Interviewer: We start with a nanobody and its target, a DUF7668 domain-containing protein from Sphingomonadales.

The target: MLQKDDAEHSVPQPLRSTFRQIAEAFVVGDYQLREHPIDGVKPIGADTARWIAESISAYGDELSTLNEQTWERSVYRWMDGHWLALVDLTTRAEPVSDLALHLKLYECGDVEVYGVFVP

The starting nanobody: QVQLVESGGGLVQAGGSLRLSCAASGFTLNDDQSAWFRRAPGKEREFVAAISGSGDGTFYTDSVKGRFTISRDHAKNTVSLQMNSLRPEDTAVYYCATRDVELFTEYWGQGTRVTVSA

Here is the predicted structure of the unmutated complex.
């Protein structure tokens, strides 16, 4: 159960599996989640998928499956109607990179990828 | 009201230049990532260029690299696209988009038409 307060919280174990699957889809270039649908995760629209792909490409290092170290910094927070979650992606050179996966988490249990951003 | 307004489109001959501008009103483009997309007649909308929230990262689709430059002006609260060496295949409606990483809000402008004649 996700907390509805103003604090940041660690990502719970069930969501970590889901977020890993999203990262693994991106590793194989499925930025729309159409070829590898993930239970409880909305497909990603073409515009958003292209933006994600370009952000990852410009970062200049290859994505890999999420390193367990990412969960030490990964957080979720209530945003008045949904939660946001932030997960730092793993690249070949960096177990915890500056590429951050941003997700919306809905009360119904659905997960929506908002984007991948670098500060 | 929060909105993005594009300007600077028009008719230009091949080889010419245009500068598109995207002005944000009702919010500040601080840490937002901004992008330009375009839609040519009869085609799907495609990514053109993006600039990171810090302004240090710029991203371009291959067909515009070396010809287009995205930039940000914090004082004017604008994102611009300098388009040089224009080709007829650059003809499209150009859309500005921004994504607020804190509020998870995405907003799009109405578009500005660019026509490049042979």
């Amino acid at each position: 159960m996700l907390q509805k307060d103003d604090a940041e919280h660690s990502v719970p174990q069930p969501l970590r599996s889901t977020f890993r699957q999203i990262a693994e889809a991106f590793v194989v270039g499925d930025y729309q989640l159409r070829e590898h649908p993930i239970d409880g995760v909305k497909p990603i629209g073409a515009d958003t998928a292209r933006w994600i792909a370009e952000s990852i490409s410009a970062y200049g290092d290859e994505l890999s499956t999420l390193n367990e170290q990412t969960w030490e910094r990964s957080v979720y927070r209530w945003m008045d109607g949904h939660w946001l979650a932030l997960v730092d992606l793993t690249t070949r050179a960096e177990p915890v990179s500056d590429l951050a996966l941003h997700l919306k988490l809905y009360e119904c249990g659905d997960v929506e990828v908002y984007g991948v951003f670098v500060p | 009201q929060v909105q993005l307004v594009e300007s600077g489109g028009g008719l230009v001959q091949a080889g010419g230049s245009l500068r598109l501008s995207c002005a944000a009103s009702g919010f500040t483009l601080n840490d937002d990532q901004s992008a330009w997309f375009r839609r040519a007649p009869g085609k799907e909308r495609e990514f053109v260029a993006a600039i990171s929230g810090s302004g240090d990262g710029t991203f371009y689709t291959d067909s515009v690299k070396g010809r287009f430059t995205i930039s940000r002006d914090h004082a004017k609260n604008t994102v611009s696209l300098q388009m040089n060496s224009l080709r007829p295949e650059d003809t499209a409606v150009y859309y500005c988009a921004t994504r607020d990483v804190e509020l998870f809000t995405e907003y799009w402008g109405q578009g500005t038409r660019v026509t490049v004649s042979a």

How does it sit on the target?

Designer: It has no reliable placement. The structures and outcomes here are all computed, by predicting each complex and assessing its interface, and none is measured. Residues are numbered sequentially along each chain, not by an antibody scheme.

Interviewer: What does R99T do in the binder's CDR3?

Designer: With the pose uncertain, R99 has no contacts to trust. Predicted binding is reduced, and the mutant is also unsettled, so contacts can't explain why. The starting sequence remains the working design.

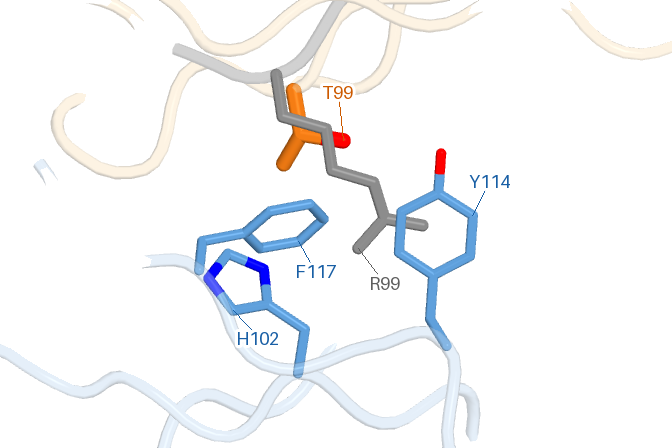
R99T near target H102, Y114 and F117, with the old binder laid onto the new pose, the old side chain gray, the new one orange and target residues blue. These views use one predicted model apiece and draw its polar contacts as dashes; a bond that most other predictions lack is treated as absent in the text.

Interviewer: And R99Y together with E106S?

Designer: Neither CDR3 residue has a known partner beforehand. Predicted affinity is lower. There is still no dependable pose, and the effects of the two swaps can't be separated.

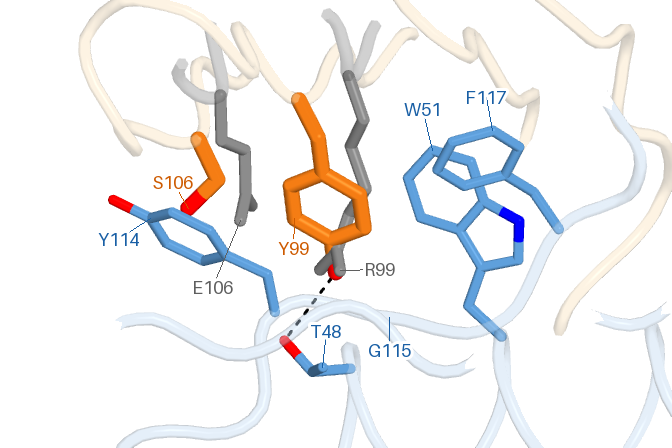
R99Y and E106S with target T48, W51, Y114 and F117.

Interviewer: What about A97F, at the base of CDR3?

Designer: What A97 touches is likewise unknown. The swap reduces predicted binding, and the placement stays too uncertain to show a reason.

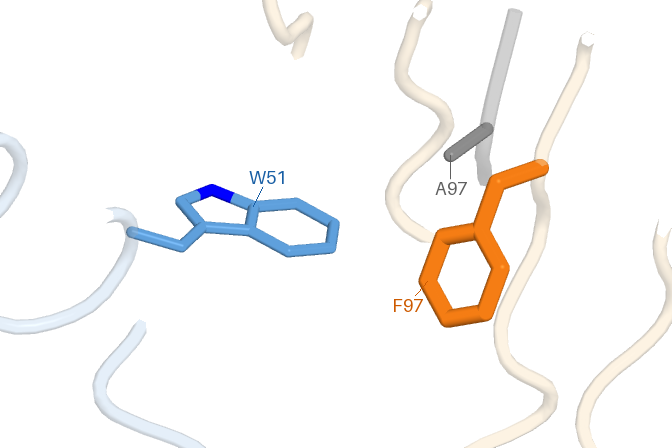
A97F with target W51.

Interviewer: What happens with F104G, further along that loop?

Designer: Binder F104 has no assignable contacts. Predicted binding is improved, and this mutant becomes the working design. A pose emerges in which the backbone of G104 hydrogen-bonds to target K104. Removing the ring may let the main chain bend or approach closely enough to make that bond.

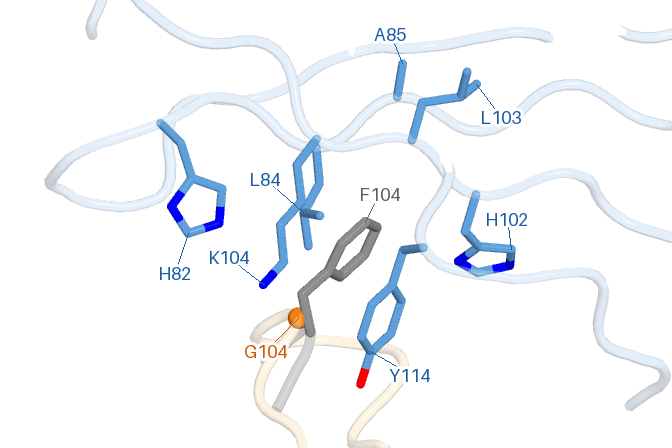
F104G among target H82, L84, H102, K104 and Y114.

Interviewer: And its neighbor, with L103I?

Designer: Binder L103 only grazes target M79, H82 and L84. Predicted affinity is much higher, so I103 joins G104 in the working design. Its backbone hydrogen-bonds to target H82. Elsewhere, binder Q33 gives up its hydrogen bond and packing with target W51 and bonds to the backbone of target V118, while binder R99 loses a hydrogen bond to target T48. Isoleucine branches closer to the backbone than leucine, which may favor a loop shape that seats the whole binder better.

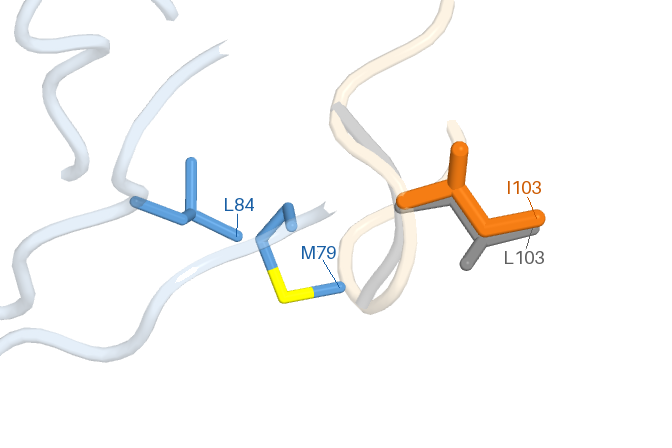
L103I beside target M79 and L84.

Interviewer: How does Q33D fare in CDR1?

Designer: Binder Q33 rests against target F117, besides making that bond to V118. Predicted binding is sharply reduced, and the pose becomes unreliable. Aspartate is shorter, charged and lacks glutamine's hydrogen-bond donor, so it probably suits this nonpolar stretch poorly.

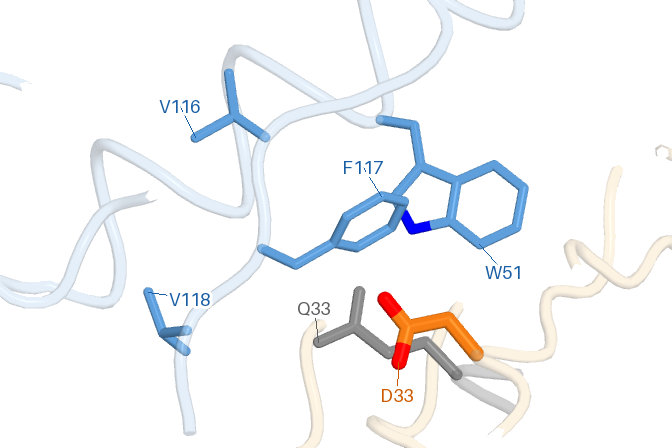
Q33D with target W51, F117 and V118.

Interviewer: What about R99K and T105E together in CDR3?

Designer: Binder R99 lies against target W51, Y114 and F117 and hydrogen-bonds to the Y114 backbone. Binder T105 uses its own backbone to bond to Y114. The pair greatly improves predicted binding, and both swaps enter the working design. K99 keeps arginine's contacts and adds a hydrogen bond to target T48, while E105 keeps the backbone bond. The slimmer lysine may fit better among the aromatic rings, though neither swap can be credited alone.

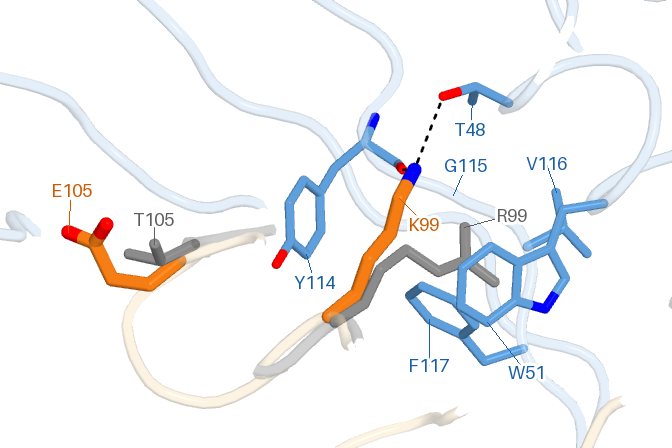
R99K and T105E with target T48, W51, Y114 and F117.

Interviewer: In CDR2, what does S54T do?

Designer: Binder S54 just brushes P119, the target's last residue. Predicted binding is essentially unchanged, so serine stays. Threonine leans on P119 and hydrogen-bonds to its backbone, but the added contacts bring no clear benefit.

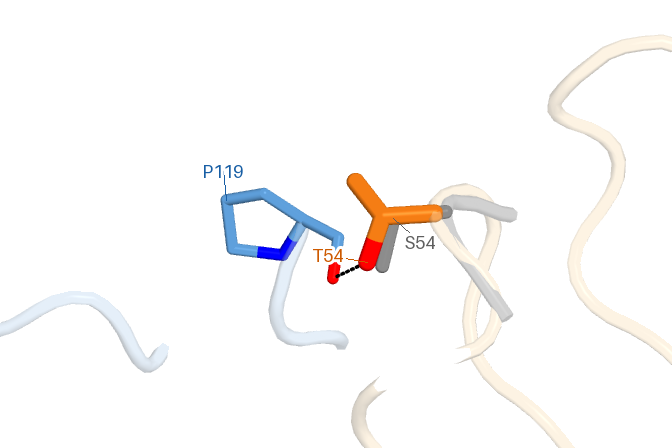
S54T beside target P119.

Interviewer: And Q33D, now that K99 and E105 are present?

Designer: Here binder Q33 contacts target F117 without the V118 bond. Predicted affinity is lower, and glutamine stays. This time the pose holds and D33 still meets F117, but binder S52 loses its hydrogen bond to the backbone of target P119. Both results suggest that a short, acidic side chain is unwelcome beside this ring.

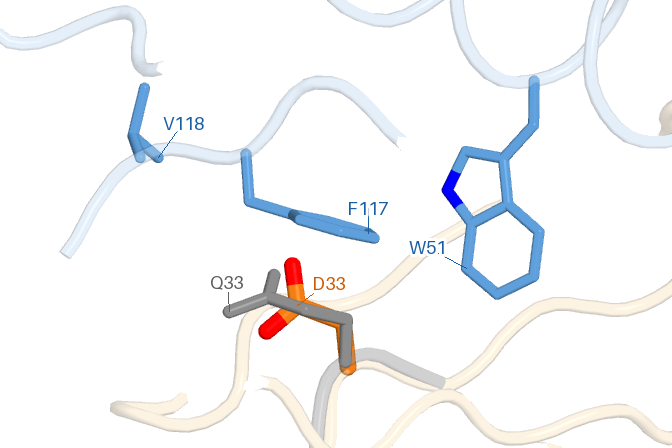
Q33D near target W51, F117 and V118.

Interviewer: What comes of pairing S34K with G104V?

Designer: Binder S34, in CDR1, has a glancing contact with target W51, and G104 has its backbone bond to target K104. Predicted binding is reduced. K34 still hardly reaches W51. V104 presses against target L84, K104 and Y114, but the backbone bond is gone. Binder Q33 gains contact with W51, while binder F59 parts from target E54 and binder I103 from target M79. Valine may hold the main chain away, as phenylalanine might have, although S34K could contribute too.

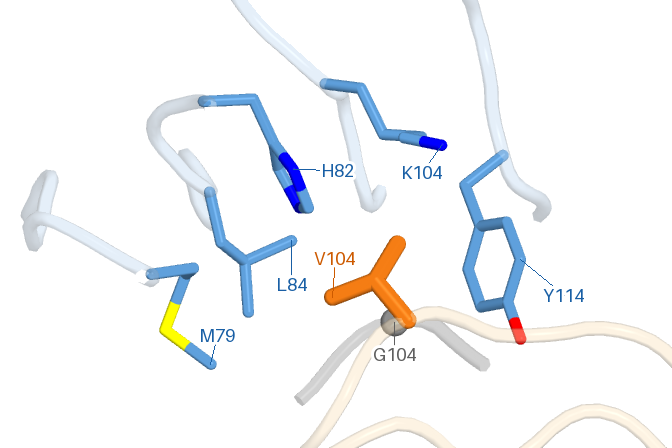
G104V among target M79, H82, L84, K104 and Y114.

Interviewer: How about S52Q with V101L?

Designer: Binder S52, in CDR2, touches target V118 and bonds to the P119 backbone. Binder V101, in CDR3, sits against target H102 and F117. Predicted affinity stays about level, and neither swap is kept. L101 has the same partners, while Q52 retains V118 but loses the hydrogen bond. That bond may be dispensable, unless leucine is compensating for it.

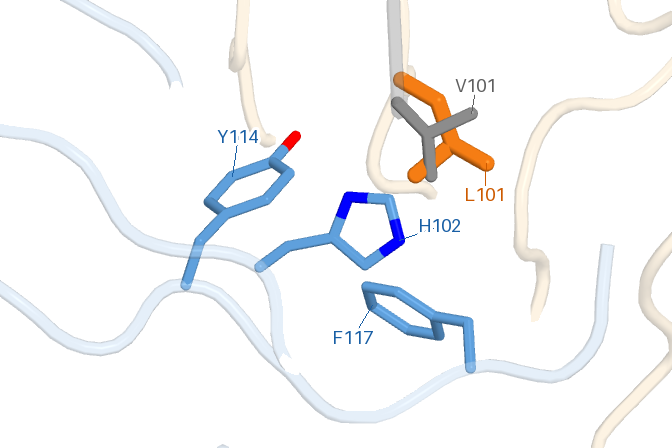
V101L with target H102, Y114 and F117.

Interviewer: What does A50F do in CDR2?

Designer: Binder A50 makes only faint contact with target W51. Predicted affinity is far lower. The new ring meets W51, E54, S55 and A58 along the target's helix, and the binder shifts. The backbones of binder V101 and I103 gain bonds to target Y114 and K104, respectively. However, binder F37 leaves target D47, binder F59 leaves target S55, and binder S52 loses its bond to target P119. The ring seems to make room for itself at the expense of the wider fit.

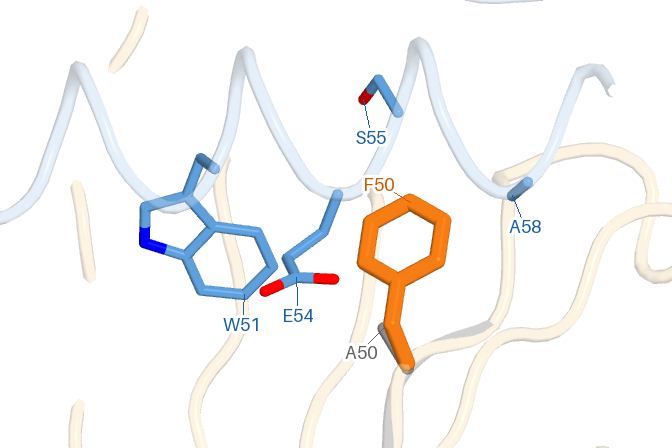
A50F with target W51, E54, S55 and A58, the old binder laid onto the new pose.

Interviewer: And K99Y, back in CDR3?

Designer: Binder K99 lies among target W51, Y114 and F117, bonding to T48 and the Y114 backbone. The swap strongly reduces predicted binding, leaving no trustworthy pose. Taken with the earlier threonine and tyrosine mutants, this suggests the site favors a long, flexible, positive side chain, a common partner for aromatic rings.

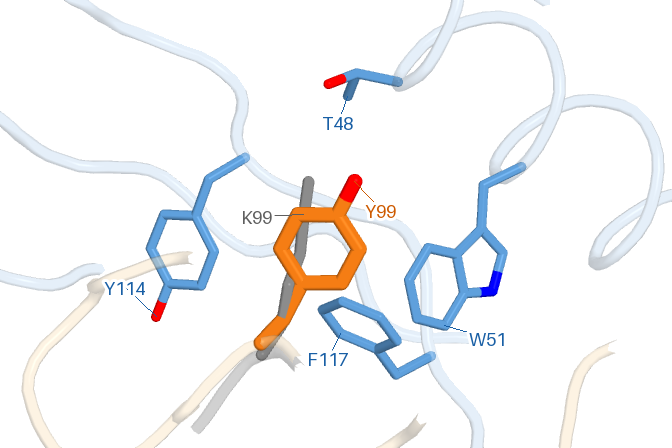
K99Y among target T48, W51, Y114 and F117.

Interviewer: What happens with S52V by itself?

Designer: Binder S52 has its contact with target V118 and its bond to the P119 backbone. Predicted binding is greatly reduced. Valine finds no consistent partner, and binder V101 loses touch with target H102. Since the glutamine mutant tolerates losing the hydrogen bond, the likelier problem is valine's nonpolar branching right beside the backbone.

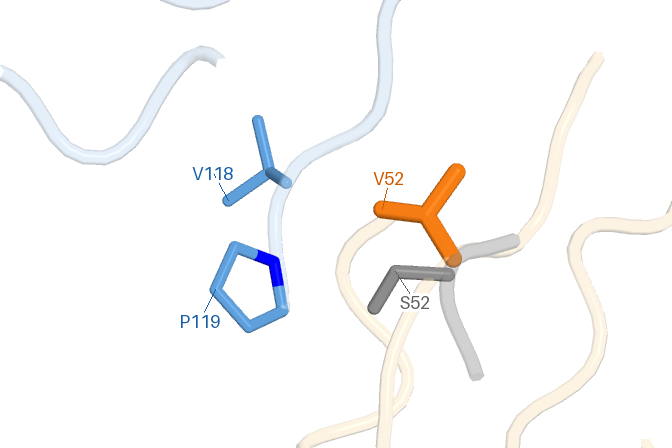
S52V near target V118 and P119.

Interviewer: How does A35L fare in CDR1?

Designer: Binder A35 sits directly against target W51. Predicted affinity is much lower, and the binder can no longer be placed with confidence. There is probably room for a methyl group against that tryptophan, but not for leucine.

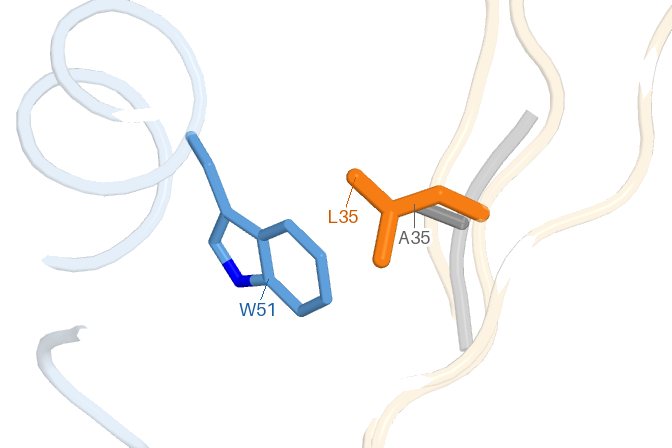
A35L with target W51.

Interviewer: What about F59Y in CDR2?

Designer: Binder F59 lies along target E54, S55 and A58. There is little change in predicted binding, so phenylalanine stays. Tyrosine keeps those contacts and also touches and hydrogen-bonds to target W51. The new bond may only repay the cost of taking the hydroxyl out of water.

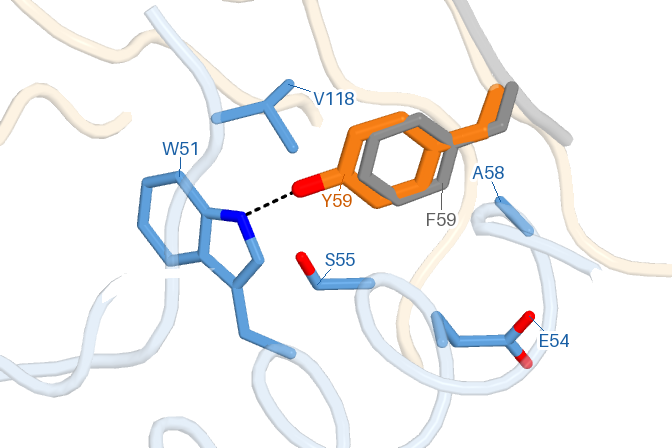
F59Y with target W51, E54, S55 and A58.

Interviewer: And E105Y in CDR3?

Designer: Binder E105 bonds to target Y114 through its backbone. Predicted binding is about the same, and the working design keeps glutamate. Y105 makes the same bond, and binder F59 picks up a contact with target V118. Threonine, glutamate and tyrosine all preserve that bond, so the main chain appears to matter more here than the side chain.

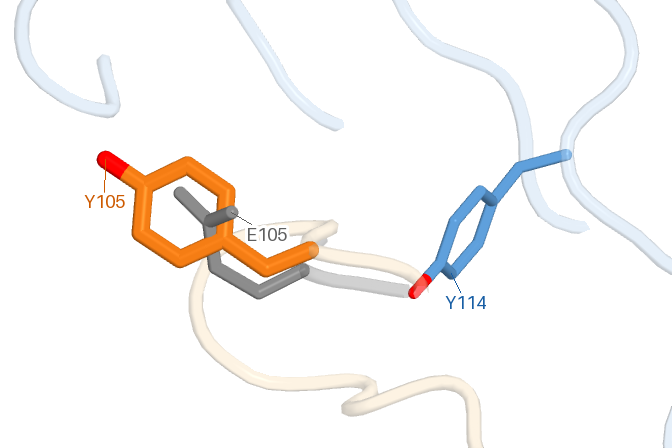
E105Y beside target Y114.

Interviewer: Which design is best overall?

Designer: The one carrying R99K, L103I, F104G and T105E. Its predicted binding is greatly improved over the start, and its interface is modelled with confidence.

Its sequence: QVQLVESGGGLVQAGGSLRLSCAASGFTLNDDQSAWFRRAPGKEREFVAAISGSGDGTFYTDSVKGRFTISRDHAKNTVSLQMNSLRPEDTAVYYCATKDVEIGEEYWGQGTRVTVSA

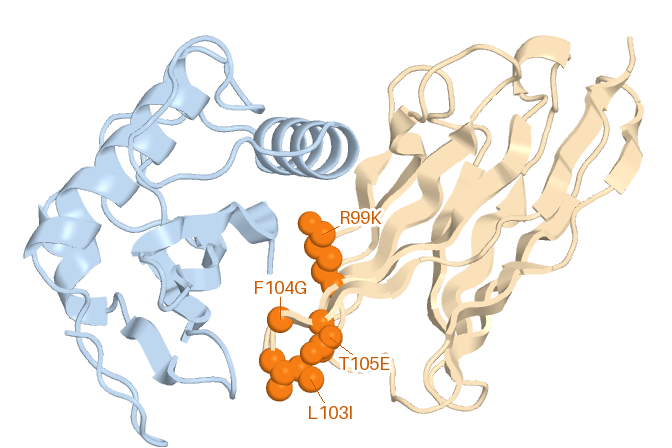
The whole final complex, with the target pale blue, the binder pale orange and side chains that differ from the start as orange spheres.

Interviewer: So what does this target want from a binder?

Designer: The predictions favor a CDR3 that lies close to the target's strands. That means lysine at binder position 99, reaching among target W51, Y114 and F117, an aliphatic side chain at 101 against target H102 and F117, isoleucine at 103 against target M79, and glycine at 104. The backbones of binder D100, G104 and E105 supply hydrogen bonds, and binder E102 forms a salt bridge with target R77.

The framework helps hold the target's helix in the model, though no swap probes it. Binder F37, F47 and W108 together cover target D47, W51 and E54. Binder E44 pairs with target R50, and binder R45 with target D47.

In the binder's other loops, the predictions favor small residues at 35 and 50 beside target W51, glutamine at 33, a polar residue such as serine at 52, and an aromatic ring at 59. They disfavor bulk at 35, 50 or 104, aspartate at 33, valine at 52, and losing the positive side chain at 99. Extra contacts alone are no assurance of higher predicted affinity, especially when they displace existing ones.